# Substitutions in an antibody Fv against a DUF1353 protein

The target is a DUF1353 domain-containing protein from Rhodobacterales.

Target sequence: MALDTSWCIKGGSRGYVTTRTVTWHLMWKTSPFVLTIPPGREFESSVPRVLQWIWSPDDPYYLKAALIHDTLLENGSRAFEADAQWRAAALSDHAPPLRTTIAFVAMWARRLGQSALGL

Starting Fv, numbered sequentially along each chain: VH: QVQLQESGAGLVKPSETLSLTCGVAGGSISDYLWSWIRQPPGKGLEWIGEIKSSGSTNYNPSLKSRVTISVDTSKSQFSLKLSSVTAADTAVYYCAREDVNTEYRGGFDYWGQGTLVTVSS VL: DIQMTQSPSILSASVGDRVTITCRASQSIYKVLAWYQQKPGKAPTLVIYDASTLHSGVPSRFSGTESGTEFTLTISSLQPDDFATYYCQQLFSDHRTFGQGTKLEIK

This is the structural model for those sequences.
């Protein structure tokens, strides 16, 4: 299945901007809990430096994941929940499952480490 | 070399459904957006809608209630149906390809030659 | 919806003239604008995409520029083949909106 990147373009102050309405069902496919992101939403794809060996911020497989993650954090969602949705969004775009799972585990481990240190 | 060709009936009665097919030759139907555009005689261009090879569509809001665009990837074709037509729907109808990606929007780089559809009793 | 307002509606010019056609968007569309040329009885043909990038095979006398929401198509030295109707189109949002057209005709 071909990767669809028609919904965003490089631009704006944050690196990317949506050009299509993006609809994301939270928790499971066809869930009634829907995140709807209009065109013109600026977002960034950023990866902590210690994790950039796993994936790149400009990797097209992870752009929708970045949008969903960024939007959930801005809406006040918990960081672990946003990470889980990041993984689901990447897999929905057919990101490599092993690399995506390694990335997700690394994100979670980093947060747990920060939590243990009182950070 | 990609080539697009519209086909369908050139005369449609009011209140009936306008139906056109665009054949795509010389290239893949995947990885592109496929659009219908119309132009009433002596008037400007109006975008009708688009479809991906996945079947996902996006329509002009003013026409959305009457428009259906579909794709048959096995035949390298996509089609337009416009229901409940009136004289205002008389136009030359074009199909076109759009190249999109995160770096640029390539515009409509290939067009069909256009087909006139007249709505007349 | 994003409205695209083209000016002028009709432009009379002579061979060799420098001509400028303007298209203004009702909101930011970044660089996501295309220009088309259409001759009578023919389909439009792409001239410029991404506001300023020439499509393959387009003569270098054509150029495009942008400033905010204002976009300009310029023909530096008008040739007989350039008399046609020109349309701009925004491809930023879901509804791909065309300008109303500019007819470039011989003076």
């Amino acid at each position: 299945m071909a990767l669809d990147t028609s919904w965003c373009i490089k631009g704006g102050s944050r690196g990317y901007v949506t050009t299509r309405t993006v609809t994301w069902h939270l928790m499971w496919k066809t869930s009634p809990f829907v995140l709807t992101i209009p065109p013109g939403r600026e977002f960034e794809s950023s990866v902590p430096r210690v994790l950039q060996w796993i994936w790149s911020p400009d990797d097209p497989y992870y752009l929708k994941a970045a949008l969903i993650h960024d939007t959930l954090l801005e809406n006040g969602s918990r960081a672990f929940e946003a990470d889980a949705q990041w993984r689901a969004a990447a897999l929905s775009d057919h990101a490599p499952p092993l690399r995506t799972t390694i990335a997700f585990v690394a994100m979670w481990a980093r947060r747990l480490g920060q939590s243990a240190l009182g950070l | 070399q990609v080539q697009l060709q519209e086909s369908g009936a050139g005369l449609v009665k009011p209140s009936e459904t306008l139906s056109l097919t665009c054949g795509v030759a010389g290239g893949s139907i995947s990885d592109y957006l496929w659009s219908w555009i119309r132009q009433p005689p002596g008037k400007g261009l109006e975008w009708i809608g688009e479809i991906k090879s996945s079947g996902s569509t996006n329509y002009n809001p003013s026409l959305k209630s009457r428009v259906t665009i579909s794709v048959d990837t096995s035949k390298s074709q996509f089609s337009l149906k416009l229901s409940s037509v009136t004289a205002a729907d008389t136009a030359v109808y074009y199909c076109a390809r759009e190249d999109v990606n995160t770096e640029y929007r390539g515009g409509f780089d290939y067009w069909g030659q256009g087909t006139l559809v007249t709505v007349s009793s | 919806d994003i409205q695209m307002t083209q000016s002028p509606s009709i432009l009379s010019a002579s061979v060799g003239d420098r001509v400028t056609i303007t298209c203004r968007a009702s909101q930011s569309i970044y660089k996501v604008l295309a220009w088309y040329q259409q001759k009578p009885g023919k389909a439009p043909t792409l001239v410029i995409y991404d506001a300023s990038t020439l499509h393959s095979g387009v003569p270098s006398r054509f150029s495009g520029t942008e400033s905010g929401t204002e976009f300009t198509l310029t023909i530096s030295s008008l040739q007989p083949d350039d008399f046609a109707t020109y349309y701009c189109q925004q491809l930023f949002s879901d509804h791909r909106t065309f300008g109303q057209g500019t007819k470039l005709e011989i003076k």

Every structure described here, and every gain, loss or neutral effect, is a computational estimate rather than a measurement.

## The heavy-chain loops CDR-H3 and CDR-H1

Trial 1 gives the starting design VH R105H, with which it will likely bind the target far better. VH Arg105, in CDR-H3, lies against target Ile9 and hydrogen bonds to Thr19 and to the backbone of Ser6 and Cys8. Histidine gives up those backbone bonds in this model, but keeps the Ile9 contact and the Thr19 bond while also resting against Thr19.

Elsewhere, VH Glu98 gains a salt bridge with target Arg20, and VH Lys52 no longer holds its positive charge near that arginine. VH Thr102 now meets target Tyr16, and VL Lys31 meets target Ile9. The compact ring may let the surrounding loops settle more closely than a long, charged side chain does. This variant becomes the reference, the best design so far and the base for further substitutions.

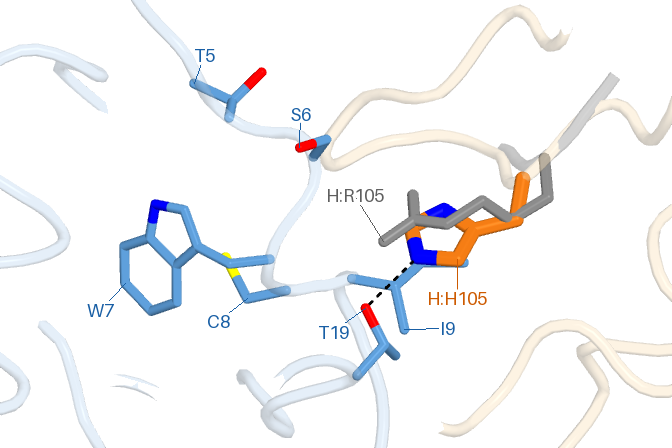
VH R105H near target Ser6, Cys8, Ile9 and Thr19, with the old side chain in gray, the new one in orange and target residues in blue. The close-ups each come from a single predicted structure, whose polar contacts are dashed; the discussion ignores those that don't recur across predictions.

Trial 2 checks VH D31R in silico, and it looks like a wash. VH Asp31, in CDR-H1, only grazes target Ala2, and arginine finds no lasting partner. The position probably lies too near the rim for this charge reversal to matter. The reference is unchanged.

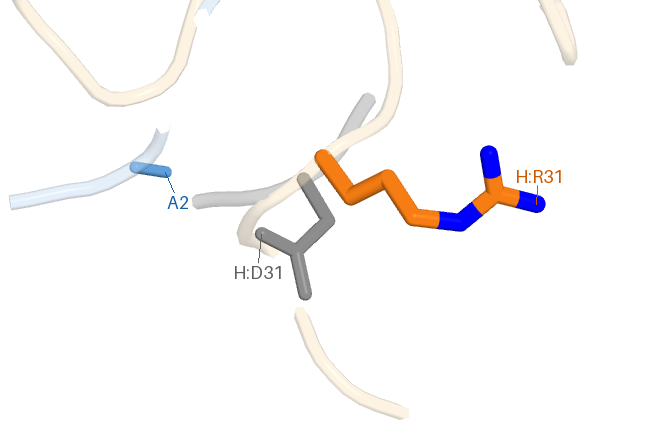
VH D31R beside target Ala2.

## The light-chain face and its neighbors

In trial 3, the VL D94G substitution is predicted to compromise affinity severely. In the reference, VL Asp94 of CDR-L3 sits against target Arg20 and Thr21, hydrogen bonding to both the side chain and backbone of Thr21. Glycine offers only a backbone bond to target Thr19. The VH Glu98 salt bridge also disappears, as does the packing of VL Tyr30 against target Glu42 and of VL Lys31 against target Ile9. Removing the side chain plausibly costs a polar anchor and loosens the loop, and the reference keeps its aspartate.

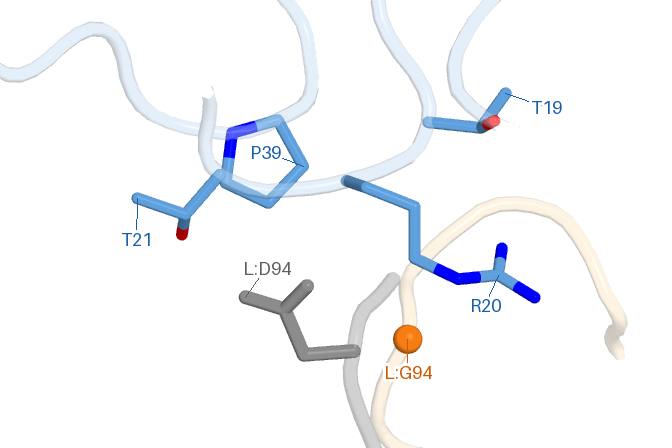
VL D94G with target Thr19, Arg20, Thr21 and Pro39.

Trial 4 combines VH E98D, VH Y104R and VL Y30A, and the variant's affinity is estimated to be far lower than that of the reference. VH Asp98, a carbon shorter than glutamate, scarcely reaches target Arg20 and loses the salt bridge. VH position 104 only brushes target Ile9, whether as tyrosine or arginine. In CDR-L1, VL Tyr30 covers target Gly12, Val17 and Glu42 and hydrogen bonds to Glu42, whereas alanine holds no stable contact. VL Ser93 also parts from target Pro39. The lost bridge and the lost ring are both plausible causes, but this trial cannot separate them. None of these substitutions is kept.

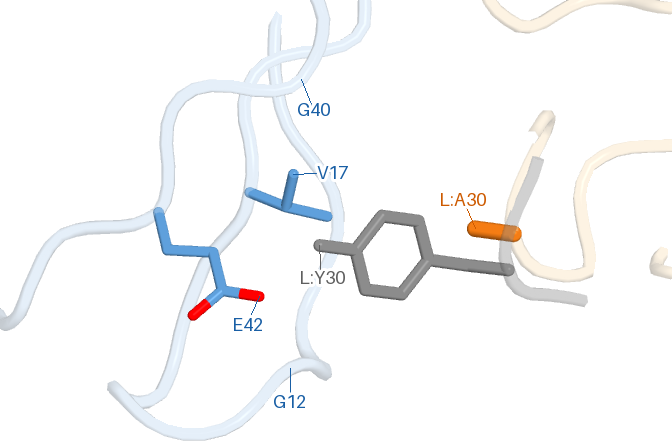
VL Y30A with target Gly12, Val17, Gly40 and Glu42.

Trial 5 makes VH L33D, VL Y30F and VL D94T together, and predicted affinity drops sharply. The variant has no reliable modelled position on the target, so only the old contacts can guide us. Aspartate puts a charge where VH Leu33 touched target Ser6, phenylalanine lacks the hydroxyl that can bond to target Glu42, and threonine removes the carboxylate beside target Thr21. Any of these could contribute, and the set is discarded.

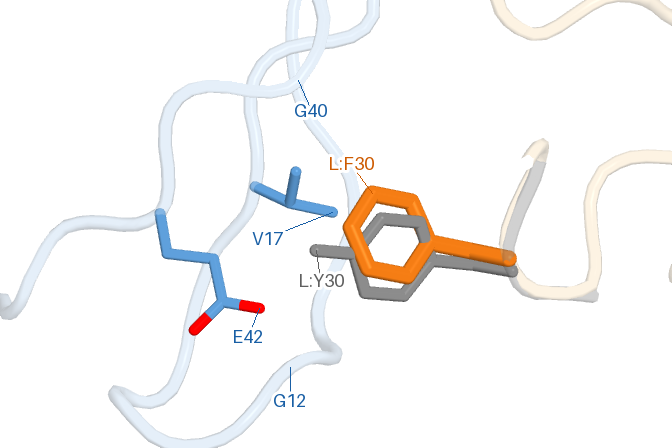
VL Y30F laid onto the reference pose, near target Gly12, Val17, Gly40 and Glu42.

Trial 6 tests VL Y30R alone, and there is reason to expect much weaker binding. Again the complex cannot be modelled with confidence. Arginine might seem a natural partner for target Glu42, but the tyrosine also spreads over target Gly12 and Val17. That surface probably suits a flat aromatic ring better than a flexible, charged chain. VL Tyr30 stays.

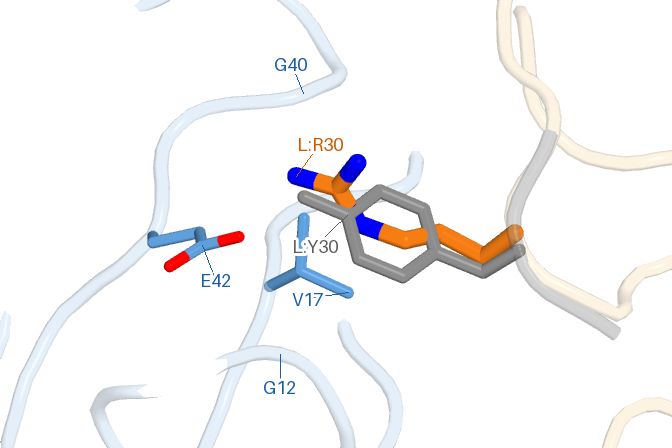
VL Y30R laid onto the reference pose, with target Gly12, Val17, Gly40 and Glu42.

## Around target Ile9 and Ser6

If the reference is given VL K31I, as in trial 7, it will likely bind the target worse. VL Lys31 leans on target Ile9, while isoleucine makes no persistent contact, and VH Thr102 loses touch with target Tyr16. Lysine's long hydrocarbon stem may reach where a shorter, branched side chain cannot, so a more hydrophobic residue need not pack better. The lysine is retained.

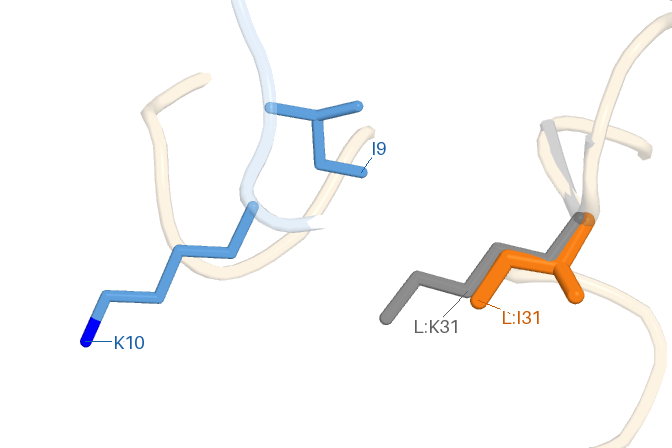
VL K31I beside target Ile9 and Lys10.

Checked in silico in trial 8, VH H105M looks like a major downgrade. Methionine still lies against target Ile9 and Thr19 but loses the hydrogen bond to Thr19. The VH Glu98 bridge to target Arg20 and the VL Lys31 contact with target Ile9, both of which arrived with histidine, also vanish. Since arginine made the Thr19 bond too, histidine's advantage seems to come from combining that bond with a compact shape. VH His105 remains.

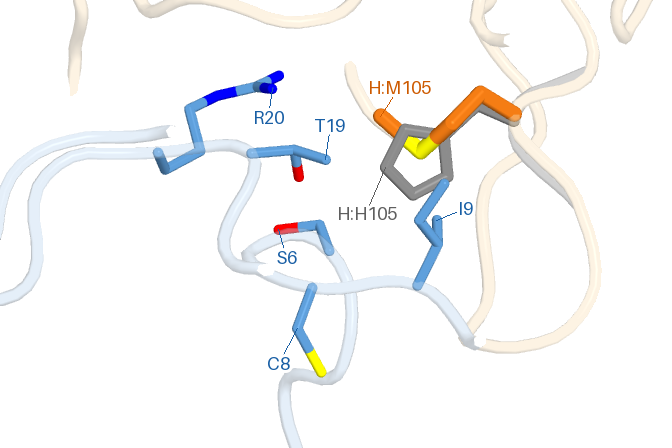
VH H105M among target Ser6, Cys8, Ile9, Thr19 and Arg20.

In trial 9, the VH V100A substitution boosts predicted affinity. Valine and alanine both touch target Ser6 from CDR-H3, and the contact gained is elsewhere, between VH Leu33 and target Arg20. Trimming the side chain may allow a closer approach, though the contacts explain the gain only partly. This variant becomes the reference.

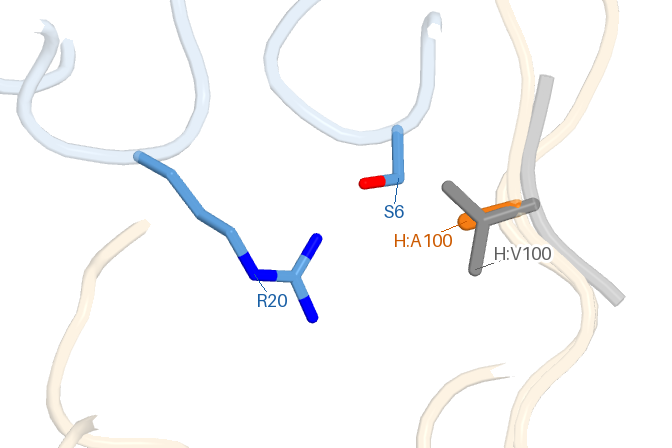
VH V100A with target Ser6 and Arg20.

## CDR-H3, CDR-L3 and the surroundings of target Arg20

Trial 10 introduces VH T102M, and affinity is estimated to be close to that of the reference. VH Thr102 contacts target Thr5 and Tyr16 and shares a backbone hydrogen bond with target Lys10. Methionine keeps that bond, adds backbone bonding to target Thr5, and trades Tyr16 for target Pro60 and Leu63. The wider reach brings no clear predicted benefit, so threonine stays.

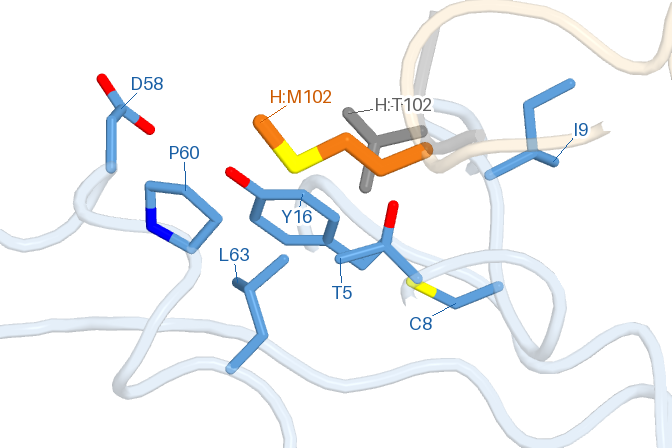
VH T102M with target Thr5, Tyr16, Pro60 and Leu63.

With VL F92L in trial 11, predicted affinity stays about the same. VL Phe92 spans target Val17, Thr19 and Gly40, while leucine touches only Gly40. The ring's extra contacts apparently contribute little. The reference does not change.

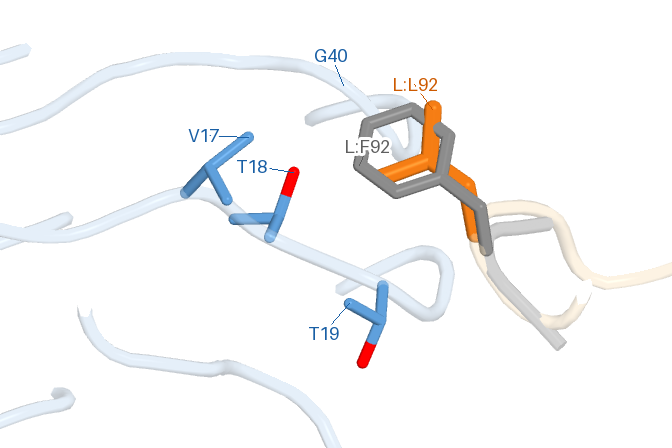
VL F92L near target Val17, Thr19 and Gly40.

Trial 12 joins VH T102R, VL F92L and VL R96L, and there is reason to expect stronger binding. VH Arg102 bonds through its backbone to target Thr5 and Lys10, lies along target Thr5, Tyr16, Pro60 and Leu63, and hydrogen bonds to Tyr16 and the backbone of target Asp58. VL Leu92 now meets target Thr19 and Pro39. VL Arg96 had bonded to the backbone of target Thr19 but held a like charge near target Arg20, which the neutral leucine merely skims.

The backbones of VL Leu91 and Ser93 gain hydrogen bonds to target Arg20, and VL Ser93 also pairs with the backbone of target Thr19. In exchange, VH Leu33 and VL Asp94 stop packing against Arg20, and VL Ser93 leaves target Pro39. Relief of charge repulsion is a plausible explanation, but VL R96L is not tested alone, so the gain belongs to the combination. All three substitutions enter the reference.

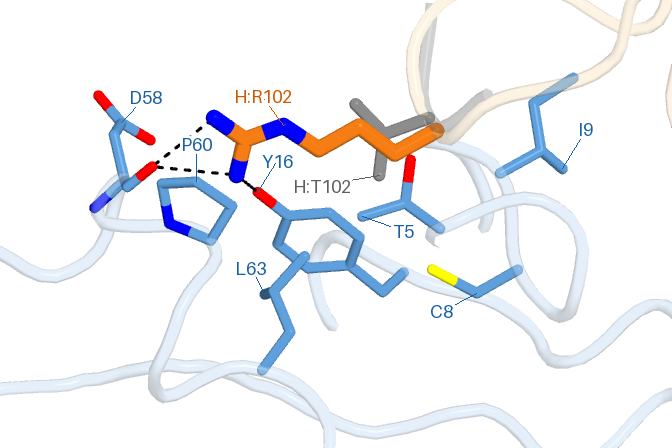
VH T102R with target Thr5, Tyr16, Asp58, Pro60 and Leu63.

Given VH R102L in trial 13, the Fv will likely bind about as well as before. Leucine rests against target Thr5 and Lys10 and preserves the backbone bonds to them, but loses target Tyr16, Asp58, Pro60 and Leu63. Together with the methionine result, this suggests that the position works mainly through its backbone. The reference keeps VH Arg102.

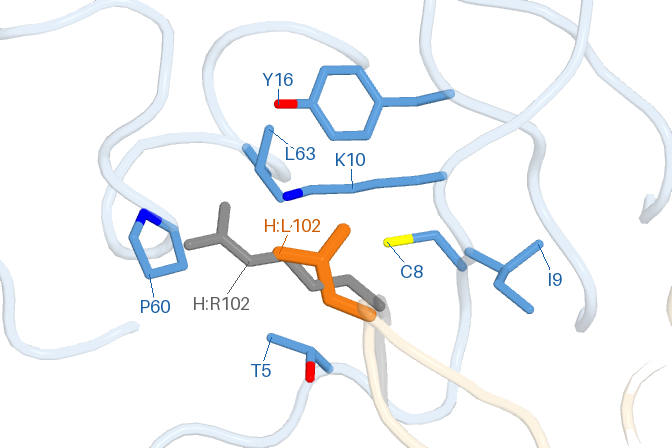
VH R102L with target Thr5, Lys10, Tyr16, Pro60 and Leu63.

Trial 14 checks VH E50P, VL Y30L and VL L91P in silico, and the set looks like a steep downgrade. No dependable bound arrangement emerges. The substitutions remove the VH Glu50 carboxylate that pairs with target Arg20, take away the VL Tyr30 ring, and put a restrictive proline where the VL Leu91 backbone bonds to that same arginine. Their separate effects are unknown, and none is carried forward.

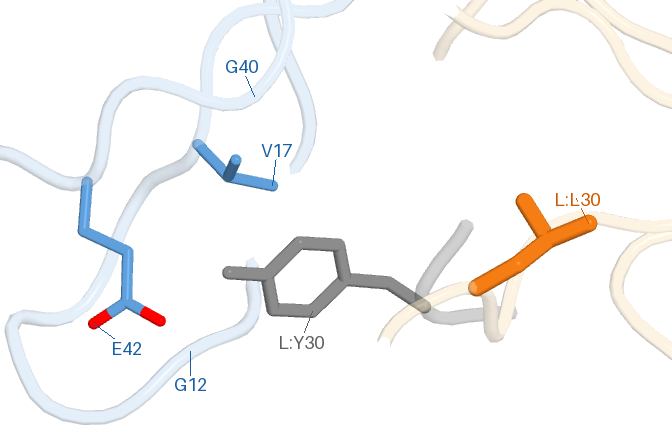
VL Y30L laid onto the reference pose, beside target Gly12, Val17, Gly40 and Glu42.

## The interface as a whole

The best design overall comes from trial 12 and carries VH V100A, T102R and R105H with VL F92L and R96L. Its interface is modelled with confidence, and it is predicted to bind far better than the start.

Its sequence: VH: QVQLQESGAGLVKPSETLSLTCGVAGGSISDYLWSWIRQPPGKGLEWIGEIKSSGSTNYNPSLKSRVTISVDTSKSQFSLKLSSVTAADTAVYYCAREDANREYHGGFDYWGQGTLVTVSS VL: DIQMTQSPSILSASVGDRVTITCRASQSIYKVLAWYQQKPGKAPTLVIYDASTLHSGVPSRFSGTESGTEFTLTISSLQPDDFATYYCQQLLSDHLTFGQGTKLEIK

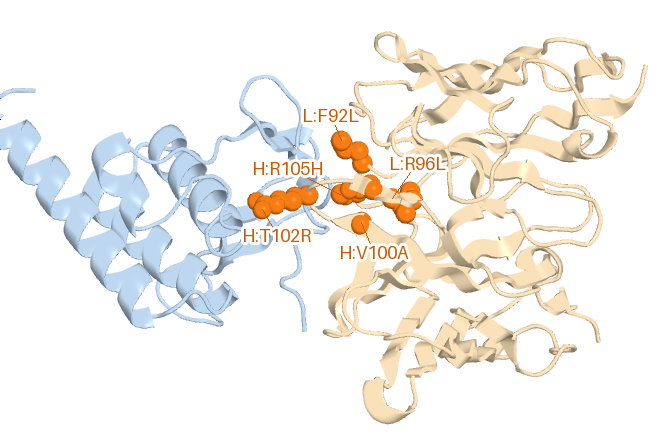
The whole final complex, with the target in pale blue, the binder in pale orange and the side chains that differ from the start as orange spheres.

The predictions favor acidic side chains and backbone partners around target Arg20: glutamates at VH 50 and 98, the CDR-L3 backbone and, with less certainty, a neutral residue at VL 96. They favor a compact, hydrogen-bonding histidine at VH 105 against target Ile9 and Thr19, and a small alanine at VH 100 against target Ser6. On the light chain, they prefer VL Tyr30 over target Gly12, Val17 and Glu42, VL Lys31 beside target Ile9, and VL Asp94 at target Thr21. Salt bridges from VH Lys52 to target Asp4 and from VH Glu103 to target Lys10 appear in both the starting and final models, though no trial tests them.

VH 31, VH 102 and VL 92 tolerate the alternatives tried, with the VH 102 backbone bonded to target Lys10 throughout. The predictions argue against long, flexible side chains at VH 105, glycine at VL 94, isoleucine at VL 31 and giving up the tyrosine at VL 30.